Antibody Fv variants against a Cupin 2 conserved barrel domain-containing protein

The target was a bacterial Cupin 2 conserved barrel domain-containing protein: MNVYQDIPAALADELIQTLAGAGGVRIERIVSRGHSSPPGFWYEQAEHEWVLLLKGEACLRFERGDRMLLLIEGDHVTIPAGERHRVEWTRNDGTDTIWLAVFYAQATADK

The starting Fv, with VH and VL each numbered sequentially: VH: QVQLVQSGAEVKKPGASVKVSCKAFGYNIRIYNLHWVRQAPGQGLEWVGWIGPVFNKTNYAQKFQGRVTMTRDTSISTAYMELSRLRSDDTAVYYCARAKILPDTDDIWGQGTMVTVSS VL: DIQMTQSPSSVSASVGDRVTIACRASESIDDALNWYQQRPGKAPQLLIYAADNLESGVPSRFSGSGSGTDFTLTINSLQPEDFATYYCQQDYKSPYTFGGGTKLEIK

This is the structural model for those sequences.
């Protein structure tokens, strides 16, 4: 599969597809087209998430301290397990924003 | 090495305005919020507000709303805080700061800028 | 606004002593509590974030605890460089308010 291909012309919601997974690791392609998290919604996941922005532009917002992080093509970040975050904004000009997300379990030595 | 370097001390009269600069080295100021915090002589710390990465969104503490303006010029990696209609109780050291976001980012503060408001 | 009440306002102690500093929030802030150290004439420096996480490079004699409304900073075996002013700050909800500070002085 090509991560830049097979994207529907109409996207009511973010498109989330599992690309691979084994041994407590899950790899997803996420496609946004101006989508953002609903008001008051926060992700809070049991897994660590490493995310890479392959195309487009997005802003992540972290609940503690109202911290914001702008991501452009090629940027990546690790979101620790339990870190409350939301997608504040994705590029809303018809351009797809394509994320590659890797979810992996907390190690026993993790904080 | 990441640093925030602020403009020099200022002396102003009541009713004037002051504009403090904060230049970032070692990272792109476009990416993160930048906070401003002040400290009156012999007193504690007071959060003034932040300027955010997208569309230059701002969030000001209510007591400064209408008197403070935070801006930035990403082409020269510099943020600004302007405080208008100065009063003697605005005398303080003003700090810019990039707050820690994730475990792998550092909390970074500028050296502070003394603003003295005297008649 | 969330009020942060710090106690005591000052402490006199000797090198080697154990000191505790309390911080109380006027409403629950979960674990959204930071501790800062400020030496005279210097900018504040982060010691502890999210109540009990040590910032990189901070000595292990510093520790934080608490959740909800009641938080504590503990300094075990005080060193000469620890004589400074300490501030708590909540980052749960803007405005991100600070405690009034605790000045730690050599006895």
């Amino acid at each position: 599969m090509n991560v830049y291909q097979d994207i529907p012309a109409a996207l009511a919601d973010e498109l989330i597809q599992t690309l691979a997974g084994a041994g407590g690791v899950r790899i997803e392609r996420i496609v946004s087209r101006g989508h953002s998290s609903p008001p008051g919604f926060w992700y809070e996941q049991a897994e660590h998430e490493w995310v890479l922005l392959l195309k487009g532009e997005a802003c992540l917002r972290f609940e503690r301290g109202d911290r914001m992080l702008l991501l452009i093509e090629g940027d990546h970040v690790t979101i620790p397990a339990g870190e409350r975050h939301r997608v504040e904004w994705t590029r809303n000009d018809g351009t797809d924003t394509i994320w590659l997300a890797v979810f992996y379990a907390q190690a026993t030595a993790d904080k | 090495q990441v640093q925030l370097v602020q403009s020099g001390a200022e002396v102003k009269k009541p009713g004037a305005s002051v504009k403090v600069s904060c230049k970032a080295f070692g990272y792109n100021i476009r990416i993160y919020n930048l906070h401003w915090v002040r400290q009156a002589p012999g007193q504690g710390l007071e959060w003034v507000g932040w300027i955010g990465p997208v569309f230059n969104k701002t969030n000001y503490a209510q007591k400064f709303q209408g008197r403070v303006t935070m801006t930035r010029d990403t082409s020269i990696s510099t943020a600004y805080m302007e405080l208008s209609r100065l009063r003697s109780d605005d005398t303080a050291v003003y700090y810019c700061a990039r707050a820690k976001i994730l475990p792998d980012t550092d909390d970074i503060w500028g050296q502070g800028t003394m603003v003295t408001v005297s008649s | 606004d969330i009020q942060m009440t710090q106690s005591p306002s000052s402490v006199s102690a000797s090198v080697g002593d154990r000191v505790t500093i309390a911080c109380r929030a006027s409403e629950s802030i979960d674990d959204a509590l930071n501790w800062y150290q400020q030496r005279p004439g210097k900018a504040p420096q982060l010691l502890i974030y999210a109540a009990d996480n040590l910032e990189s490079g901070v000595p292990s004699r510093f520790s934080g605890s608490g959740s909800g409304t009641d938080f504590t900073l503990t300094i075990n075996s005080l060193q000469p460089e620890d004589f400074a002013t300490y501030y708590c700050q909540q980052d749960y909800k803007s405005p991100y308010t600070f405690g009034g500070g605790t000045k730690l002085e050599i006895k």

All structures and binding outcomes described here were predicted by computation, and none was measured.

In round 1, VH N33D in CDR-H1 was favored by the calculation and was carried forward. The asparagine had hydrogen-bonded to the backbone of target D66 and M68 and rested against R67 and M68. The aspartate kept only the contact with R67, now with a salt bridge, so charge pairing probably contributed to the gain. CDR-H3 also picked up hydrogen bonds, from the VH A99 backbone to target R67 and from VH D104 to target T78.

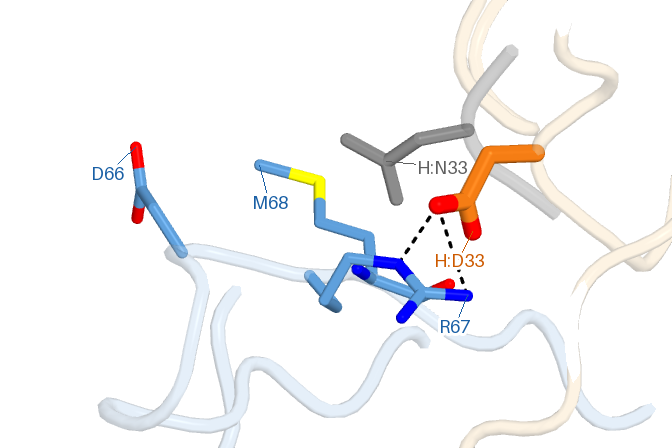
VH N33D beside target D66, R67 and M68, with the old side chain in gray, the new one in orange and target residues in blue. These views use one predicted model apiece and draw its polar contacts as dashes; a bond that most other predictions lack is treated as absent in the text.

Round 2 tried VH L102Y in CDR-H3, which was expected to be a much weaker binder and was dropped. The leucine had sat against a hydrophobic patch formed by target F62, V77 and I79. The tyrosine variant could not be placed reliably, so its contacts were unknown. A larger ring with a polar tip may have fitted this patch poorly.

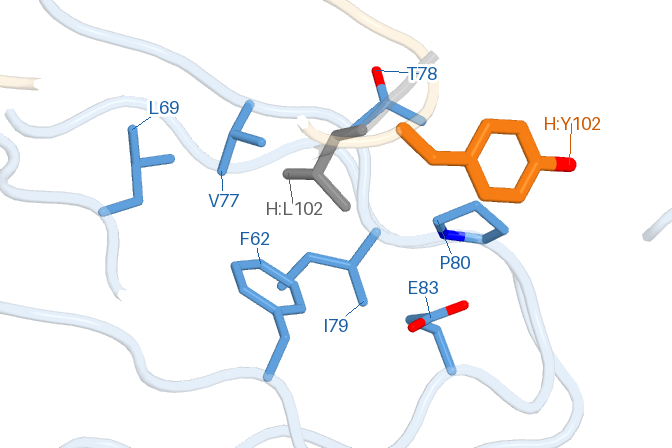
VH L102Y with target F62, V77, I79 and their neighbors.

VH I101F, in round 3, left predicted binding about the same, and the isoleucine stayed. Both side chains lay against target F62, R67 and L69. This CDR-H3 position apparently had room for a nonpolar ring but drew no net benefit from it.

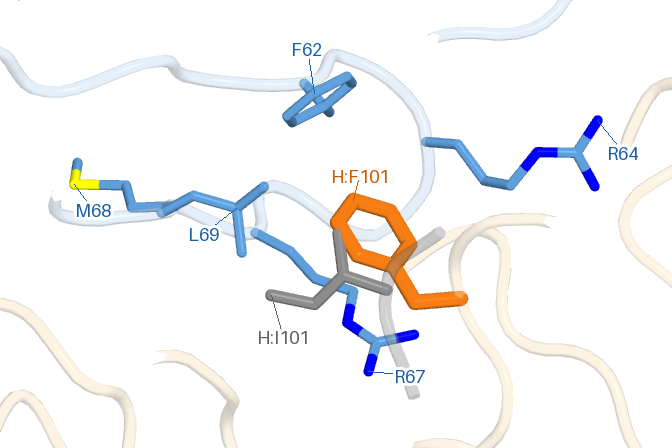
VH I101F among target F62, R64, R67, M68 and L69.

Round 4 introduced VH I31K in CDR-H1, which was expected to be a stronger binder and became the best design so far. The lysine preserved the isoleucine's backbone-to-backbone hydrogen bond with target L70 and its contact with I72, and added a salt bridge to D75. Lysine plausibly suited the site because its carbon chain could lie along a hydrophobic residue while its charged end reached the acid. The gain came even though VH D33 lost its salt bridge to target R67 in this model and hydrogen-bonded to the target M68 backbone instead.

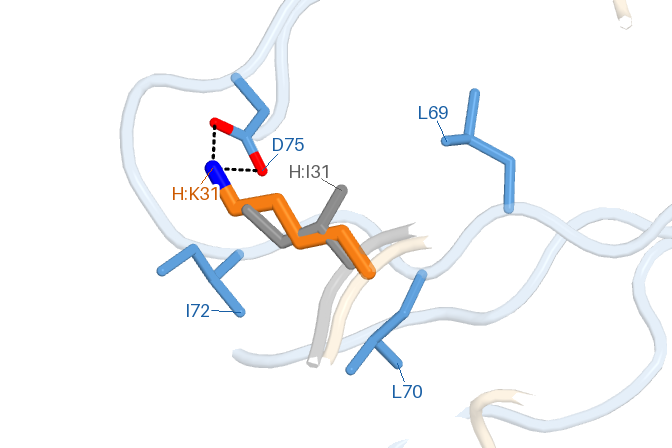
VH I31K next to target L69, L70, I72 and D75.

In round 5, VH K31Y was strongly disfavored, so the lysine was retained. Tyrosine could not supply a positive charge for target D75, but the uncharged isoleucine had also fitted here, which suggested that the bulky ring was a further problem. The prediction gave no dependable bound arrangement in which to check that idea.

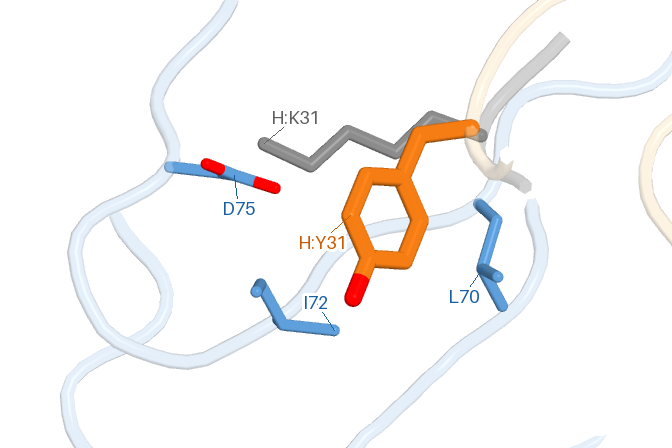
VH K31Y with target L70, I72 and D75.

Round 6 tested VH P53L in CDR-H2, and the variant was set aside as a much weaker predicted binder. The proline had touched target M68 and L70, and the leucine reached L69 as well. Elsewhere, VH A99 and I101 lost contact with target R67 and VH V54 with target C59, while VH D104 gained contact with target V77 and T78. Proline's rigidity may have held the loop in a useful shape, though the contacts alone did not explain so large a penalty.

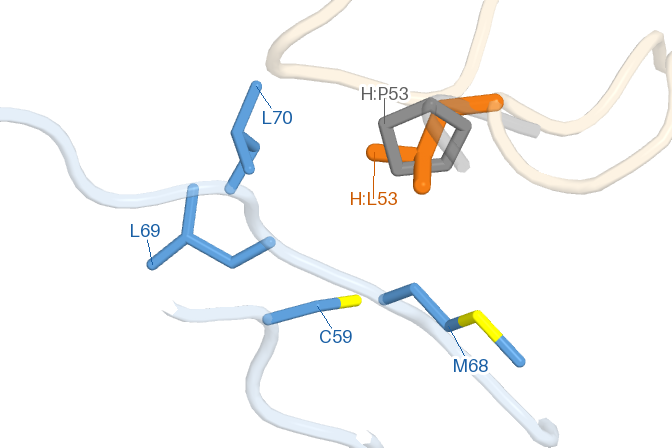
VH P53L near target C59, M68, L69 and L70.

Round 7 combined VH A99L in CDR-H3 with VL Y96F in CDR-L3. The calculation favored the pair, and both mutations were kept. VH L99 lay against target R67, as the alanine had, and the neighboring VH K100 backbone gained a hydrogen bond to that arginine. VL F96 stayed against target G65 but lacked the tyrosine's hydrogen bond to its backbone. A closer fit around R67 was a possible reason for the gain, but neither mutation was tested alone, so neither could be given the credit.

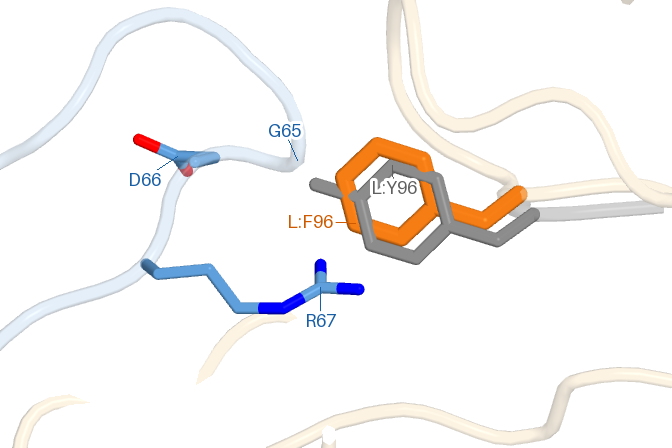
VL Y96F beside target G65, D66 and R67.

With VH P103E in round 8, predicted binding was essentially unchanged, and the mutation was not adopted. The proline had rested on target P80, whereas the glutamate found no lasting partner. Either the contact with P80 mattered little, or small shifts elsewhere made up for it.

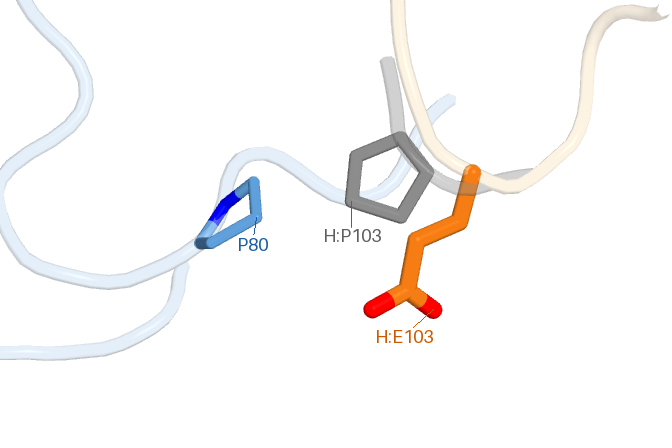
VH P103E and target P80.

The calculation was indifferent to VH L99F in round 9, and the leucine remained. Phenylalanine met target R67 just as leucine had, with no other change in contacts. The additional bulk seemed to be tolerated without being useful.

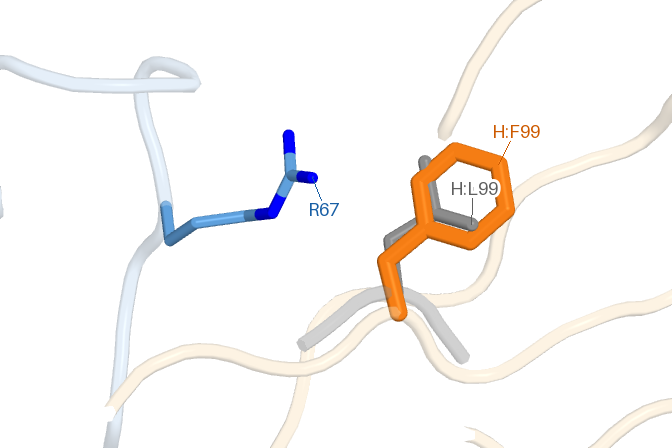
VH L99F alongside target R67.

Round 10 made VH Y32F in CDR-H1, which came out level with the best design so far and was not carried forward. Either ring leaned on target L69, suggesting that the hydroxyl contributed little. At target R64, a contact from VL A32 gave way to a hydrogen bond from the VL D31 backbone.

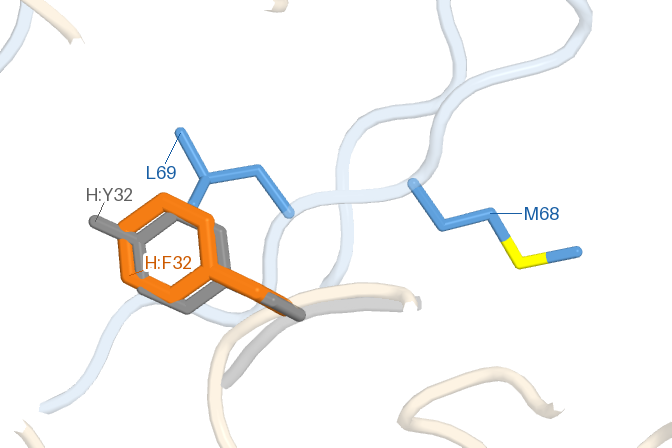
VH Y32F by target M68 and L69.

Round 11 paired VH K31I with VH D33N, restoring the starting residues at both positions. This variant was expected to be a far weaker binder, so VH K31 and D33 stayed. The isoleucine held the backbone hydrogen bond to target L70 but lost the contact with I72 and the salt bridge to D75. The asparagine hydrogen-bonded to the backbone of target D66 and M68 but offered no negative charge near R67. The loss could not be divided between the mutations, but it agreed with rounds 1 and 4, where each charged residue had been favored separately.

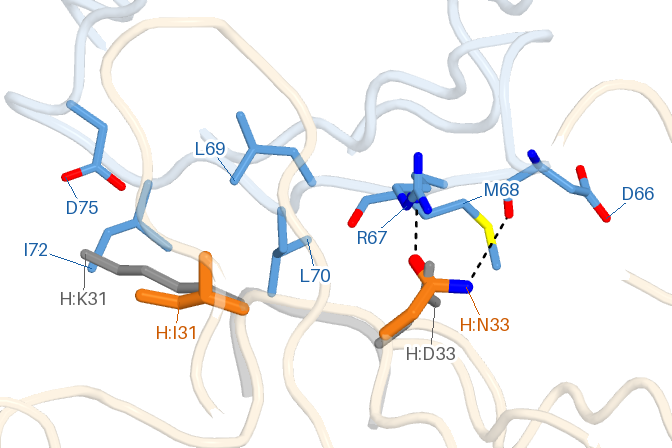
VH K31I and D33N with target D66 through L70, I72 and D75.

VL D31Q in CDR-L1 made no appreciable difference to the prediction in round 12, and the aspartate was left in place. It had only grazed target R64, and the glutamine made no consistent contact, so there was probably little to lose at this stage.

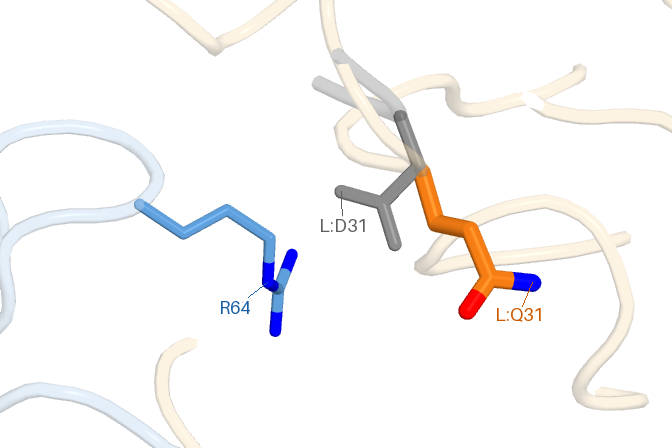
VL D31Q near target R64.

Round 13 brought in VL S94V in CDR-L3, which was favored and gave a new best design so far. The serine had made no persistent contact, and the valine merely brushed target G65, too little to explain the gain directly. Around target R67, however, VH D33 regained its salt bridge, VL D91 lost one, and VH L99 exchanged packing for a backbone hydrogen bond. The branched valine may have acted indirectly, by altering how the loops settled on the target.

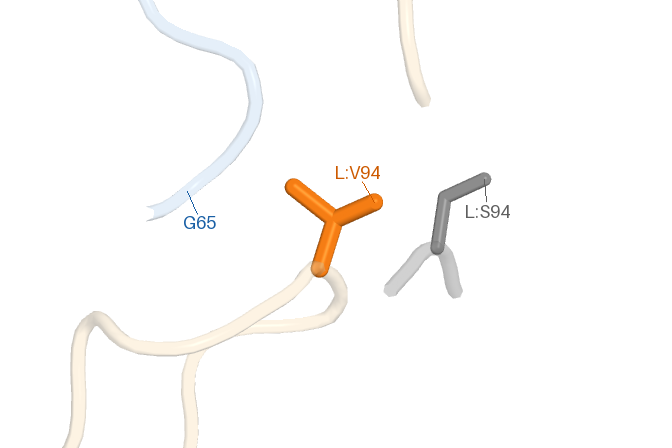
VL S94V and target G65.

In round 14, VH I101D together with VL A50D in CDR-L2 was heavily disfavored, and neither was kept. VH D101 formed a salt bridge with target R67, and VL D50 formed one with target R64, which the alanine had scarcely reached. However, VH position 101 no longer touched target F62, VH L102 lost target I79, and the VH K100 backbone lost its hydrogen bond to R67. The new charge pairs probably could not repay the lost hydrophobic contact and the cost of removing water from the carboxylates, although either mutation could have been responsible.

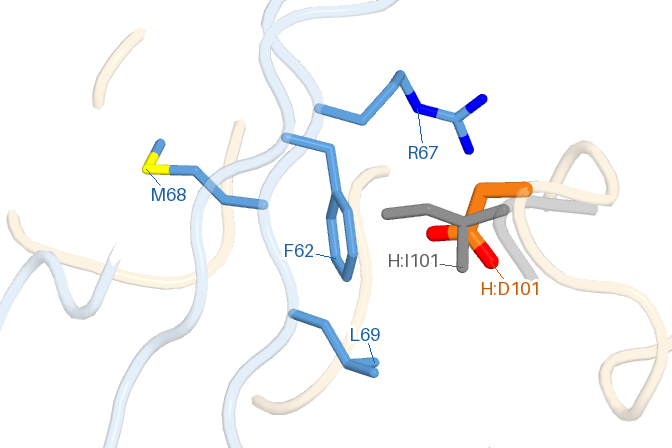
VH I101D among target F62, R67, M68 and L69.

Round 15 coupled VH I101Y with VL F96D, a combination that was expected to be a weaker binder and was discarded. The tyrosine kept the isoleucine's contacts with target F62 and R67 and added hydrogen bonds to R64 and E83. The aspartate lost the phenylalanine's contacts with target G65 and R67. Since a ring at VH 101 had been tolerated in round 3, VL F96D was the likelier cause, but the tyrosine was not tested alone.

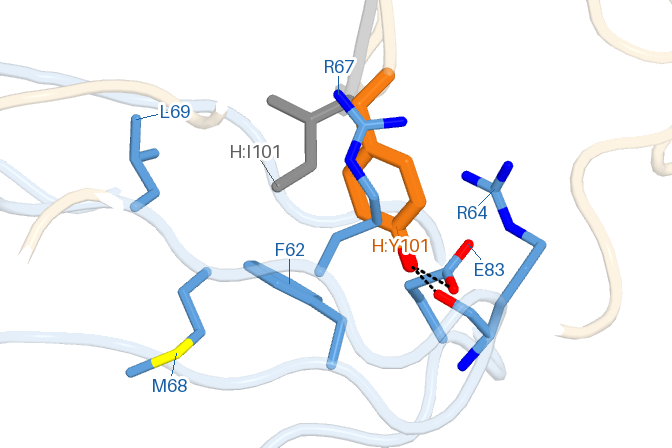
VH I101Y with target F62, R64, R67, E83 and nearby residues.

The best design overall was the one from round 13, carrying VH I31K, N33D and A99L with VL S94V and Y96F. It was expected to be a far stronger binder than the starting Fv, and its interface was predicted with confidence.

Final design: VH: QVQLVQSGAEVKKPGASVKVSCKAFGYNIRKYDLHWVRQAPGQGLEWVGWIGPVFNKTNYAQKFQGRVTMTRDTSISTAYMELSRLRSDDTAVYYCARLKILPDTDDIWGQGTMVTVSS VL: DIQMTQSPSSVSASVGDRVTIACRASESIDDALNWYQQRPGKAPQLLIYAADNLESGVPSRFSGSGSGTDFTLTINSLQPEDFATYYCQQDYKVPFTFGGGTKLEIK

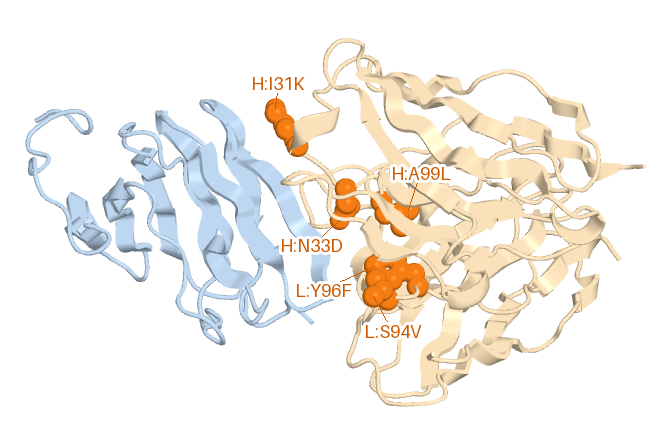
The whole final complex, with the target in pale blue, the binder in pale orange and side chains that differ from the start as orange spheres.

Taken together, the predictions favored a binder that followed the target from R64 to L70, with backbone hydrogen bonds from VL D91 and Y92 to target G65, VH L99 and K100 to target R67, and VH K31 to target L70. They favored complementary charges in CDR-H1, namely lysine at VH 31 for target D75 and aspartate at VH 33 for target R67. The target's hydrophobic surface was best served by nonpolar side chains, with isoleucine or phenylalanine at VH 101 against F62, and leucine at VH 102 against F62, V77 and I79. Proline at VH 53, valine at VL 94 and the pairing of VH L99 with VL F96 were also preferred.

The calculation tolerated phenylalanine at VH 32 or 99, glutamate at VH 103 and glutamine at VL 31 without rewarding them. It disfavored tyrosine at VH 31 or 102, leucine at VH 53, and the combinations that put aspartate at VH 101 and VL 50 or at VL 96. Added salt bridges and hydrogen bonds did not rescue those combinations, which also gave up nonpolar contact with target F62 or around G65 and R67.